The target is a bacterial carrier domain-containing protein, or possibly one domain of it: MNEKLRNIFASVLDIPLEEVTDELAYGQHDKWDSMSHMMLIADIESNFDIMIDTDDIIDMSSFAKAQEIVAKYESE

The starting binder is a nanobody (VHH) of 116 residues: QLQLVESGGGLVQAGGSMRLSCAASGTIADATVGWHRQAPGKQRELVAKIQGGRIRYDDSVKGRFTISRDNTKNTVYLQMNSLKVEDTAVYYCAAISRDDIPQLYWGQGTQVTVSS

The predicted pose of the binder on its target:
């Protein structure tokens, strides 16, 4: 799960895998903006076959948070 | 500032159909738009979402509800077929703007009541 999600982040944001750390955050990295955020959501939903709620889309503000959010949907 | 206005709700018999509309005050072509509902005594739940060309449904409405978007009218629709009493709820549309900072905008809701 974490490595699959890390690969999605690196691919969508077009950054090296080593830059996808728990501290990687929206608004702190030049490559993570509103457009790439929505691309992240779409790719995550497709690869995990889940529907992320609108509140969780807004709350997905870091790679650490993304791991927590995706885990919530996979257990259901 | 994006404003959303739902319409199309009302009373319908079980097995019937109804179409909800969510009219936006600005472009929603690149926005994420979702339909939510809140039944009496329950938490609000997302039932359908459209993001770009991609559509997702909650399992409870798959095959019965269809979300669509008309970008020329800045309007998102929810076509509800084979309605059940448990579909009774206030339906809200929500949108996430593609501005510099993601913003969540909500409509005021429209009541859908399904009678047996």
């Amino acid at each position: 799960m974490n490595e699959k999600l890390r690969n999605i982040f690196a691919s969508v944001l077009d950054i090296p895998l080593e830059e996808v750390t728990d501290e990687l955050a929206y608004g702190q990295h030049d490559k993570w903006d509103s457009m790439s955020h929505m691309m992240l959501i779409a790719d995550i939903e497709s690869n995990f076959d889940i529907m992320i709620d609108t509140d969780d889309i807004i709350d997905m503000s870091s790679f650490a948070k993304a791991q927590e959010i995706v885990a919530k949907y996979e257990s259901e | 500032q994006l404003q959303l206005v739902e319409s199309g709700g009302g009373l319908v018999q079980a097995g019937g159909s109804m179409r909800l509309s969510c009219a936006a005050s600005g472009t929603i072509a690149d926005a994420t738009v979702g339909w939510h509902r809140q039944a009496p005594g329950k938490q609000r739940e997302l039932v359908a979402k459209i993001q770009g060309g991609r559509i997702r449904y909650d399992d409870s409405v798959k095959g019965r509800f269809t979300i669509s978007r008309d970008n020329t009218k800045n309007t998102v629709y929810l076509q509800m077929n084979s309605l059940k009493v448990e579909d009774t709820a206030v339906y809200y549309c929500a949108a996430i703007s593609r501005d510099d900072i993601p913003q969540l905008y909500w409509g005021q809701g429209t009541q859908v009541t399904v009678s047996s």

The site on the target is largely helical, with some loop residues alongside. It offers nonpolar side chains such as Met38, Met51, Ile57 and Ile58, acidic ones such as Glu45, Asp49, Asp53 and Asp55, and the hydroxyl groups of Tyr26, Ser34 and Thr54. The starting nanobody meets it with the binding loops CDR2 and CDR3 and the framework residues His36 and Leu46. Numbering is sequential along each chain and follows no antibody scheme.

Every structure and outcome here is computed rather than measured. Each variant is made from, and compared with, the best design so far, called the baseline.

What happens when the binder's arginine 56, in CDR2, is mutated to phenylalanine?

The result is a predicted loss. Arg56 forms a salt bridge with target Asp49, hydrogen-bonds to the backbone of Glu45, and lies against Glu45 and Met51. With phenylalanine, the binder cannot be placed reliably. A benzene ring has neither charge nor a hydrogen-bond donor, which probably makes it a poor partner for this acidic patch.

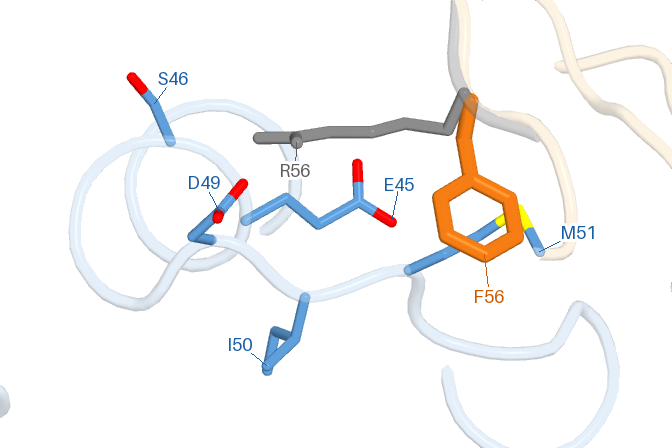
Arginine 56 (gray) to phenylalanine (orange), with the variant laid onto the earlier pose and target Glu45, Asp49 and Met51 among the residues in blue. The close-ups each come from a single predicted structure, whose polar contacts are dashed; only those that persist from model to model count as bonds in the text.

How does mutating aspartate 58 to threonine, also in CDR2, fare?

It gives a predicted loss, so the starting design remains the baseline. Binder Asp58 only grazes target Met51, yet the variant has no dependable modelled position. So faint a contact does not explain the result.

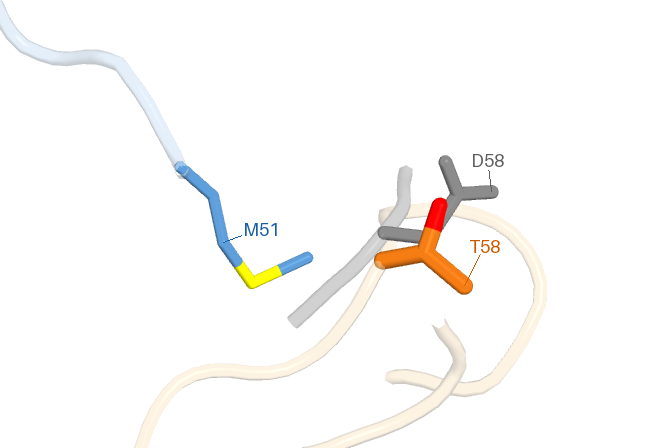
Aspartate 58 to threonine, beside target Met51.

In CDR3, what comes of mutating arginine 98 to tyrosine?

A large predicted gain follows, and this variant becomes the baseline. Arg98 rested on target Met35, whereas Tyr98 lies against Met38 and has a backbone hydrogen bond with Ser34. Nearby, binder Asp100 gains a backbone hydrogen bond with target Ser34, and binder Pro102 settles against the same serine. Binder His36 also bonds to target Asp53, although binder Gln51 loses its bond to the Met38 backbone. The ring plausibly suits the nonpolar methionine and helps seat the whole loop.

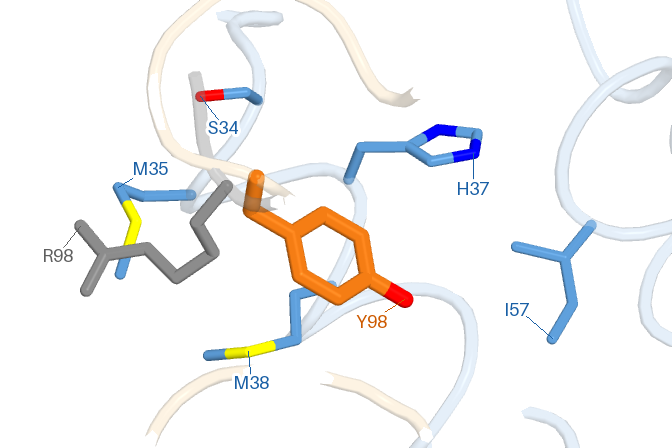
Arginine 98 to tyrosine, with target Ser34, Met35, His37, Met38 and Ile57.

What is the effect of proline 102 to asparagine, further along CDR3?

The predicted loss is large. Pro102 nestles against target Tyr26, Ser34 and His37, while Asn102 merely brushes Ile58. Binder Ile101 takes up contact with Tyr26 and Ser34, but binder Tyr98 leaves target Met38, Asp100 loses its bond with target Ser34, and Leu104 leaves target Thr54. Proline restricts the backbone, so its removal may let the loop slip out of a favorable shape.

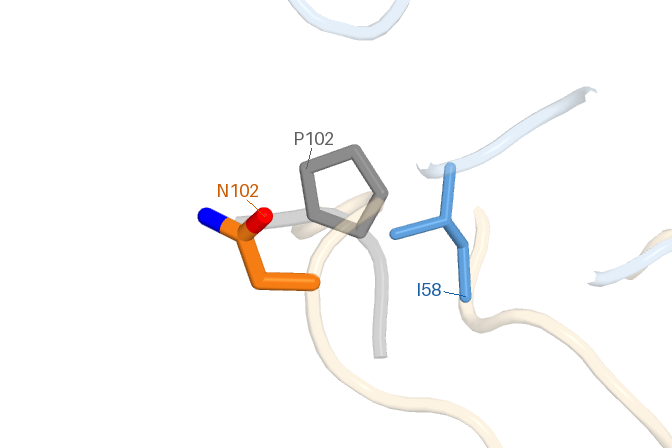
Proline 102 to asparagine near target Ile58, with the old binder laid onto the new pose.

Suppose CDR2 takes both glutamine 51 to alanine and arginine 56 to asparagine: what follows?

Together they produce a predicted loss. Ala51 scarcely reaches target Met38, on which glutamine rested. Asn56 still meets target Met51 but lacks the salt bridge to Asp49 and the bond to the Glu45 backbone. Binder Arg54 gains a salt bridge with Glu45, while CDR3 loses some contact with target Ser34. Shorter reach is a likely cause, though the two mutations cannot be judged separately.

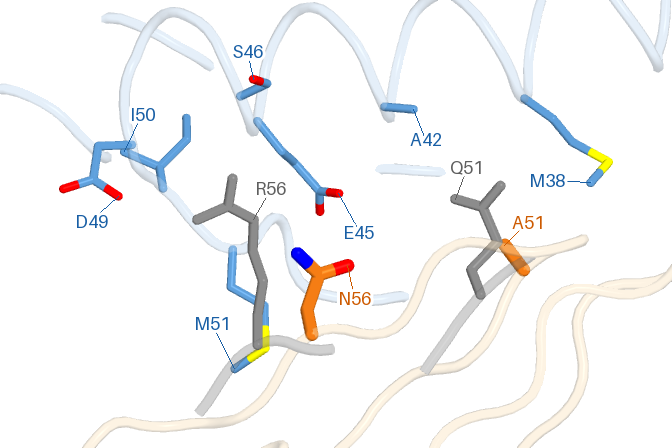
Glutamine 51 to alanine and arginine 56 to asparagine, with target Met38, Glu45, Asp49 and Met51.

What does tyrosine 98 to methionine do in CDR3?

It brings a large predicted loss. Met98 touches target Ser34, His37 and Met38, but the backbone hydrogen bond with Ser34 is gone. Binder Asp100 also loses its bond there, and binder Pro102 comes away from Ser34 and His37. A flexible chain can apparently find contacts of its own without supporting the surrounding loop as the ring does.

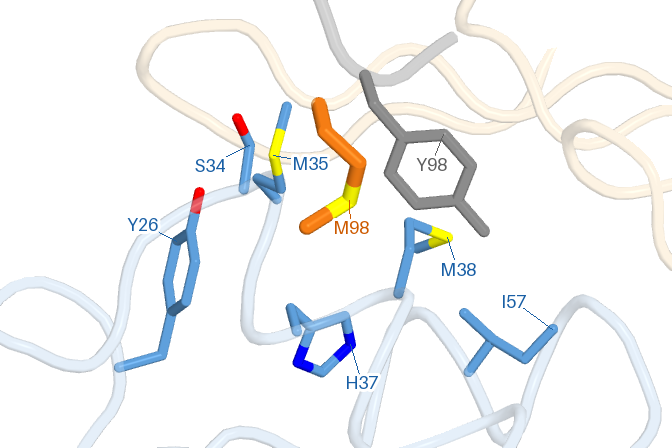
Tyrosine 98 to methionine, with target Tyr26, Ser34, His37 and Met38.

How does the binder respond to aspartate 100 to glutamate plus leucine 104 to tryptophan, both in CDR3?

This pair incurs a large predicted loss. In the baseline, Asp100 has a backbone hydrogen bond with target Ser34, and Leu104 sits against target Thr54 and Ile58. The variant yields no trustworthy complex. Both replacements are larger, so crowding is possible, but neither is tested alone.

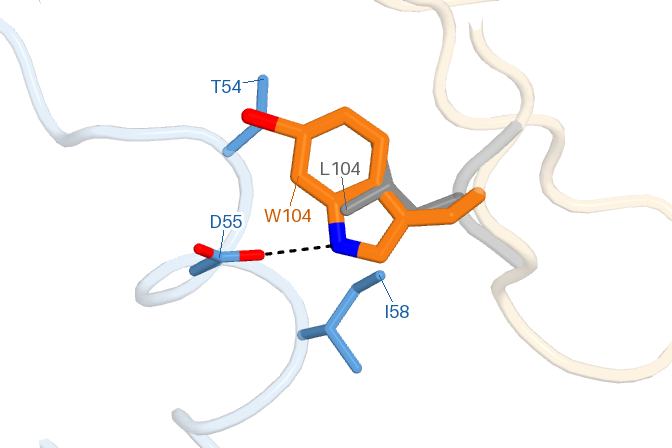
Leucine 104 to tryptophan, with target Thr54, Asp55 and Ile58.

What about glutamine 103 to tyrosine in the same loop?

The variant shows a large predicted loss. Either side chain only skims target Ile58, so the direct contact offers no explanation. Elsewhere, binder His36 loses its hydrogen bond to target Asp53, Tyr98 loses its bond with target Ser34, and Gln51 trades packing on target Met38 for a bond to its backbone. The effect may therefore be indirect, through a shift in how the binder sits.

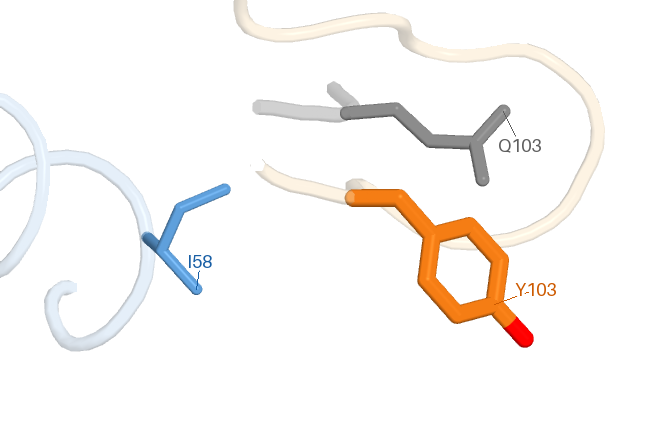
Glutamine 103 to tyrosine, next to target Ile58.

Where does mutating tyrosine 98 to glutamate leave the design?

It ends in a large predicted loss, with no reliable placement on the target. The ring that covered target Met38 gives way to a carboxylate, which is costly to bury against a nonpolar side chain. Taken with arginine and methionine at this position, the result suggests a preference for an uncharged aromatic group.

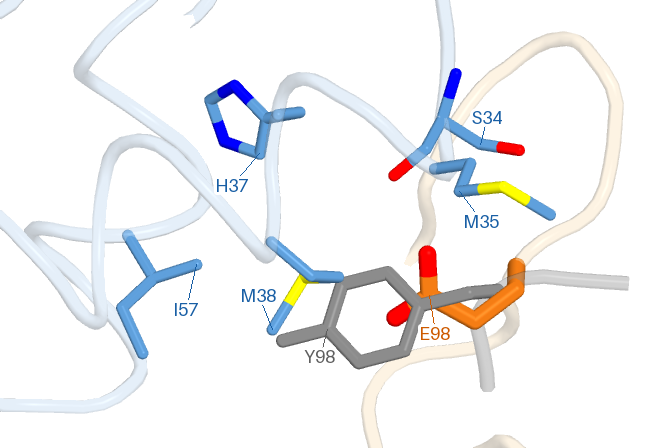
Tyrosine 98 to glutamate, with target Ser34, Met38 and Ile57.

At the base of CDR3, what follows from isoleucine 96 to methionine?

A large loss is predicted. Ile96 fits against target Thr54, Ile57 and Ile58, and with methionine the binding arrangement becomes uncertain. Both residues are hydrophobic, so shape is the likelier issue: isoleucine branches close to the backbone, while methionine is longer and more flexible.

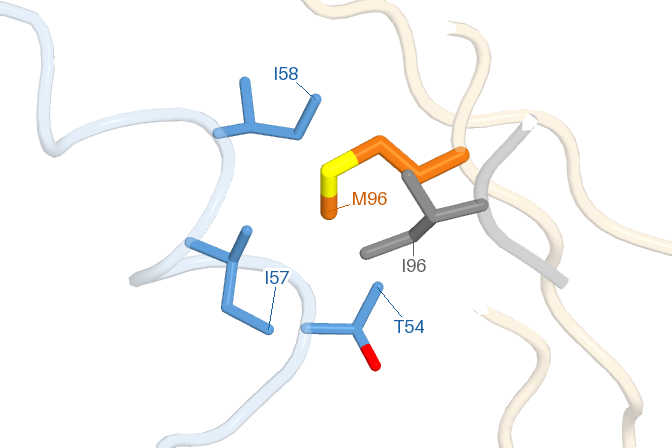
Isoleucine 96 to methionine, facing target Thr54, Ile57 and Ile58.

What happens with isoleucine 96 to valine and isoleucine 101 to proline together in CDR3?

The outcome is a predicted gain, and both mutations join Tyr98 in the baseline. Val96 keeps target Thr54 and Ile57 while giving up Ile58. Pro101 rests on target Tyr26, which isoleucine hardly reached. Binder Asp100 now hydrogen-bonds to Tyr26 in place of Ser34, Pro102 leaves target Ser34, and Thr32 meets target Ile57. Valine preserves the compact branching, and proline may stiffen the loop against the tyrosine ring, but the credit belongs to the pair.

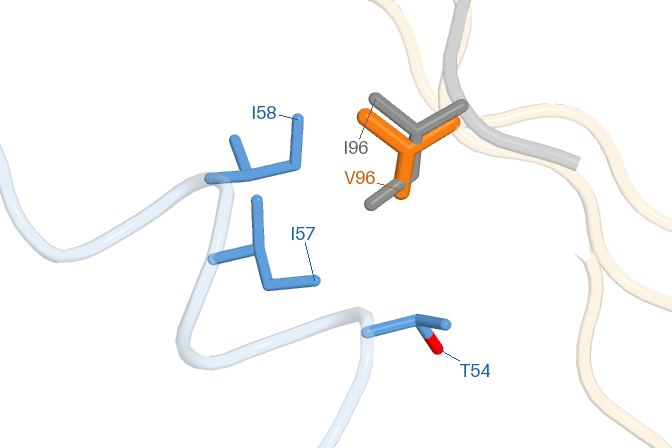
Isoleucine 96 to valine, with target Thr54, Ile57 and Ile58.

In CDR1, how does threonine 32 to alanine compare?

It registers a predicted loss. Thr32 leans on target Ile57, whereas alanine makes only glancing contact with Ile57 and Met38. Binder Val96 picks up target Met38 and binder Tyr98 picks up target Met35, without making up the difference. Threonine's extra bulk probably helps cover Ile57.

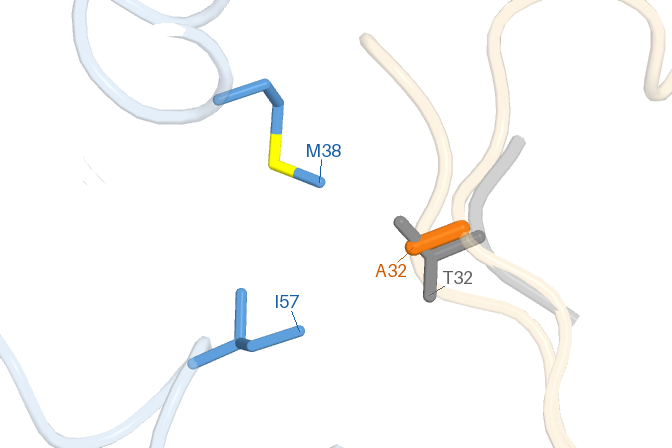
Threonine 32 to alanine, near target Met38 and Ile57.

What results from glutamine 51 to leucine in CDR2, combined with aspartate 100 to threonine in CDR3?

The combination carries a large predicted loss. Leu51 still lies on target Met38, and Thr100 keeps a hydrogen bond to target Tyr26 while adding packing. Other contacts appear too, including a salt bridge from binder Arg54 to target Asp43. These changes do not account for the outcome, a reminder that added contacts need not mean stronger predicted binding.

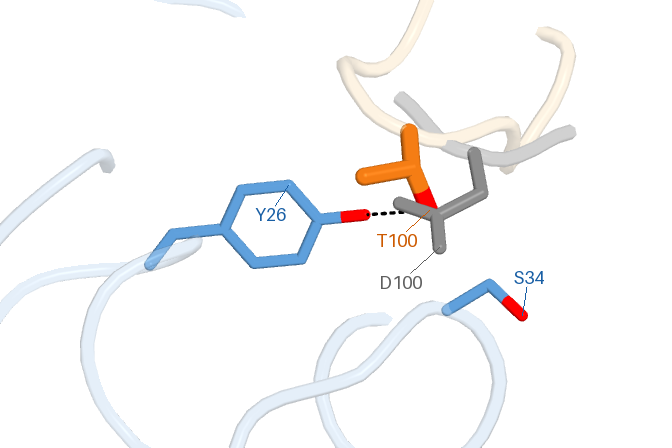
Aspartate 100 to threonine, with target Tyr26 and Ser34.

How do glutamine 51 to methionine and arginine 56 to asparagine fare as a pair?

They lead to a predicted loss. Met51 of the binder lies on target Ile41 and Ala42 rather than Met38. Asn56 retains the target's Met51 but loses Glu45 and Asp49. Binder Arg54 bridges to Glu45, while Thr32 leaves target Ile57 and Lys49 leaves target Met51. Arginine's missing polar contacts are a plausible cause, though position 51 may contribute.

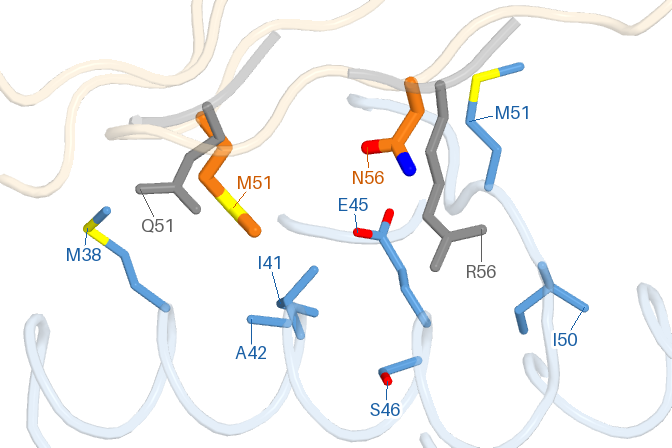
Glutamine 51 to methionine and arginine 56 to asparagine, with target Met38, Ile41, Ala42, Glu45 and Met51.

What if glutamine 51 to aspartate accompanies valine 96 to asparagine?

There is a large predicted loss, and no convincing complex emerges. In the baseline, Gln51 contacts target Met38, and Val96 contacts target Thr54 and Ile57. The mutations would bring a charge and a polar amide to mostly nonpolar surfaces, so either or both could be responsible.

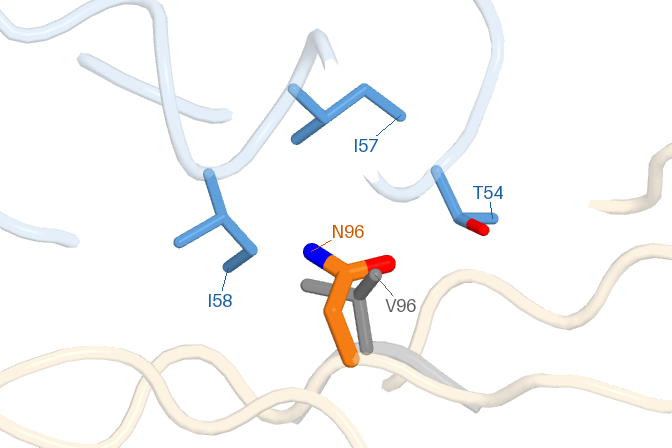
Valine 96 to asparagine, with target Thr54, Ile57 and Ile58.

Within CDR2, what comes of glutamine 51 to isoleucine with arginine 56 to methionine?

The prediction is a large loss. Ile51 spreads over target Met38, Ile41 and Ala42, and Met56 preserves packing against target Glu45 and Met51. However, the Asp49 salt bridge and the bond to the Glu45 backbone disappear. Binder Thr32 also leaves target Ile57, and Leu46 leaves target Asp53. Nonpolar contact seems unable to replace arginine's polar interactions, although the pairing leaves that uncertain.

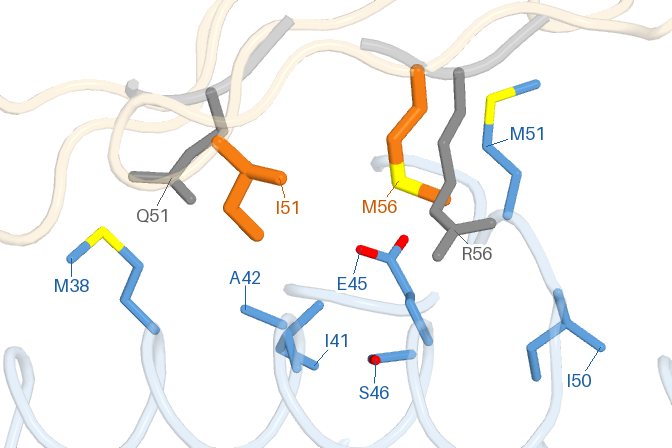
Glutamine 51 to isoleucine and arginine 56 to methionine, with target Met38, Ile41, Ala42, Glu45 and Met51.

What is the effect of leucine 104 to asparagine in CDR3?

Predicted binding is essentially unchanged, and the baseline keeps leucine. Leu104 lies against target Thr54, Asp55 and Ile58. Asn104 maintains packing with Thr54 and Ile58 and hydrogen-bonds to Thr54 and Asp55. This mixed surface appears to accept either chemistry in a side chain of similar size, perhaps because the new bonds just repay the cost of taking an amide out of water.

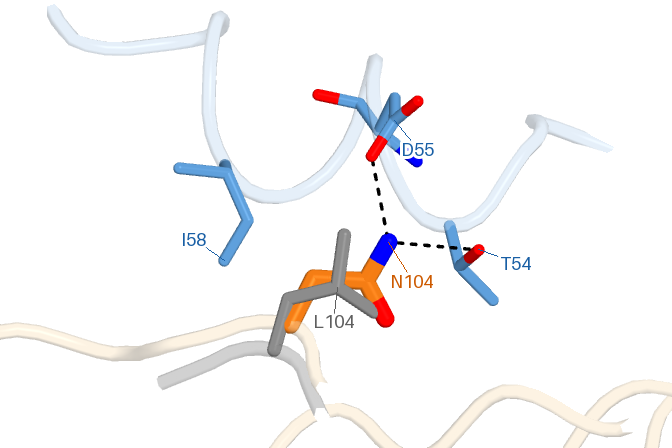
Leucine 104 to asparagine, beside target Thr54, Asp55 and Ile58.

How does lysine 49 to leucine, in CDR2, turn out?

It causes a large predicted loss. Lys49 forms a salt bridge with target Glu45, donates a hydrogen bond to the Ile52 backbone, and runs alongside Met51. The leucine variant cannot be positioned with confidence. Leucine is shorter and has no amino group, so it presumably could supply only the nonpolar part of that role.

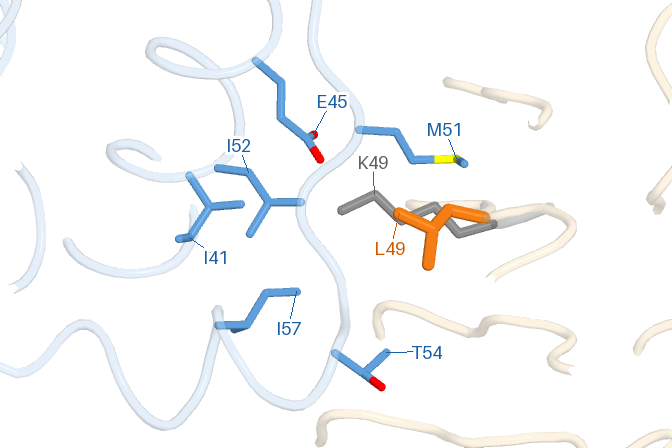
Lysine 49 to leucine, with the variant laid onto the earlier pose beside target Glu45, Met51 and Ile52.

What follows when aspartate 58 to leucine in CDR2 joins tyrosine 98 to asparagine in CDR3?

A predicted loss results, and the baseline stands. Binder position 58 remains at the fringe of target Met51. Asn98 keeps the backbone hydrogen bond with target Ser34 and adds further bonding to it, but gives up tyrosine's packing on Met38 and Ile57. Binder Thr32 loses Ile57 as well, while binder Pro102 reaches Met38. This fits a role for the aromatic ring, though the mutation at 58 may share the blame.

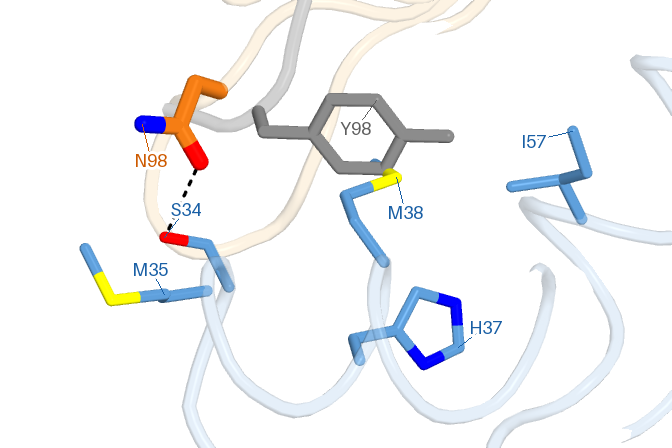
Tyrosine 98 to asparagine, with target Ser34, Met38 and Ile57.

The best design overall carries arginine 98 to tyrosine, isoleucine 96 to valine and isoleucine 101 to proline. It shows a large predicted gain over the start, with moderate confidence in the modelled interface.

Its sequence is: QLQLVESGGGLVQAGGSMRLSCAASGTIADATVGWHRQAPGKQRELVAKIQGGRIRYDDSVKGRFTISRDNTKNTVYLQMNSLKVEDTAVYYCAAVSYDDPPQLYWGQGTQVTVSS

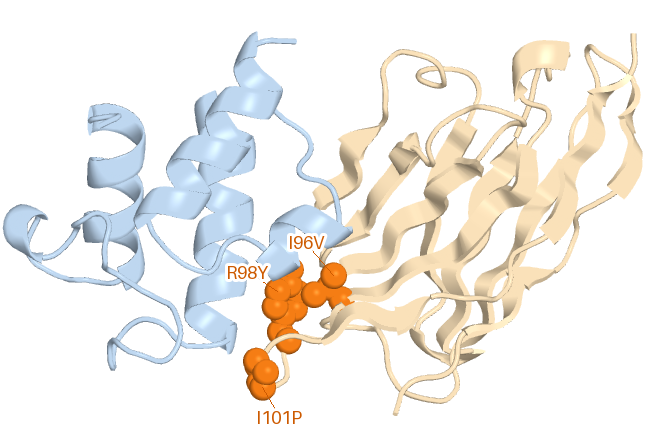
The whole final complex, with the target pale blue, the binder pale orange and the side chains that differ from the start as orange spheres.

Against this target, the predictions favor long, positively charged side chains facing the acidic patch: binder Lys49 for target Glu45, and binder Arg56 for target Asp49. Both also bond to the target's backbone and lie along its Met51. In the modelled complex, the framework supports them, with His36 bonding to target Asp53 and Thr54, and Leu46 resting on target Met51 and Asp53.

Over the target's Met38, Thr54 and Ile57, the predictions favor particular shapes: an aromatic tyrosine at binder position 98, a compact branched residue at 96, and threonine over alanine at 32. Binder Asp100, Pro101 and Pro102 gather around target Tyr26, with the clearest evidence for proline at 102. Binder position 104 accepts either leucine or asparagine, while Gln51 is never mutated alone, so its preference remains open.

The predictions argue against removing the positive charges at binder positions 49 and 56, putting methionine at 96 or 98, placing a charge at 98, or giving up Pro102. They also call for care at the binder's Asp58 and Gln103, where mutations bring predicted losses despite little direct contact with the target.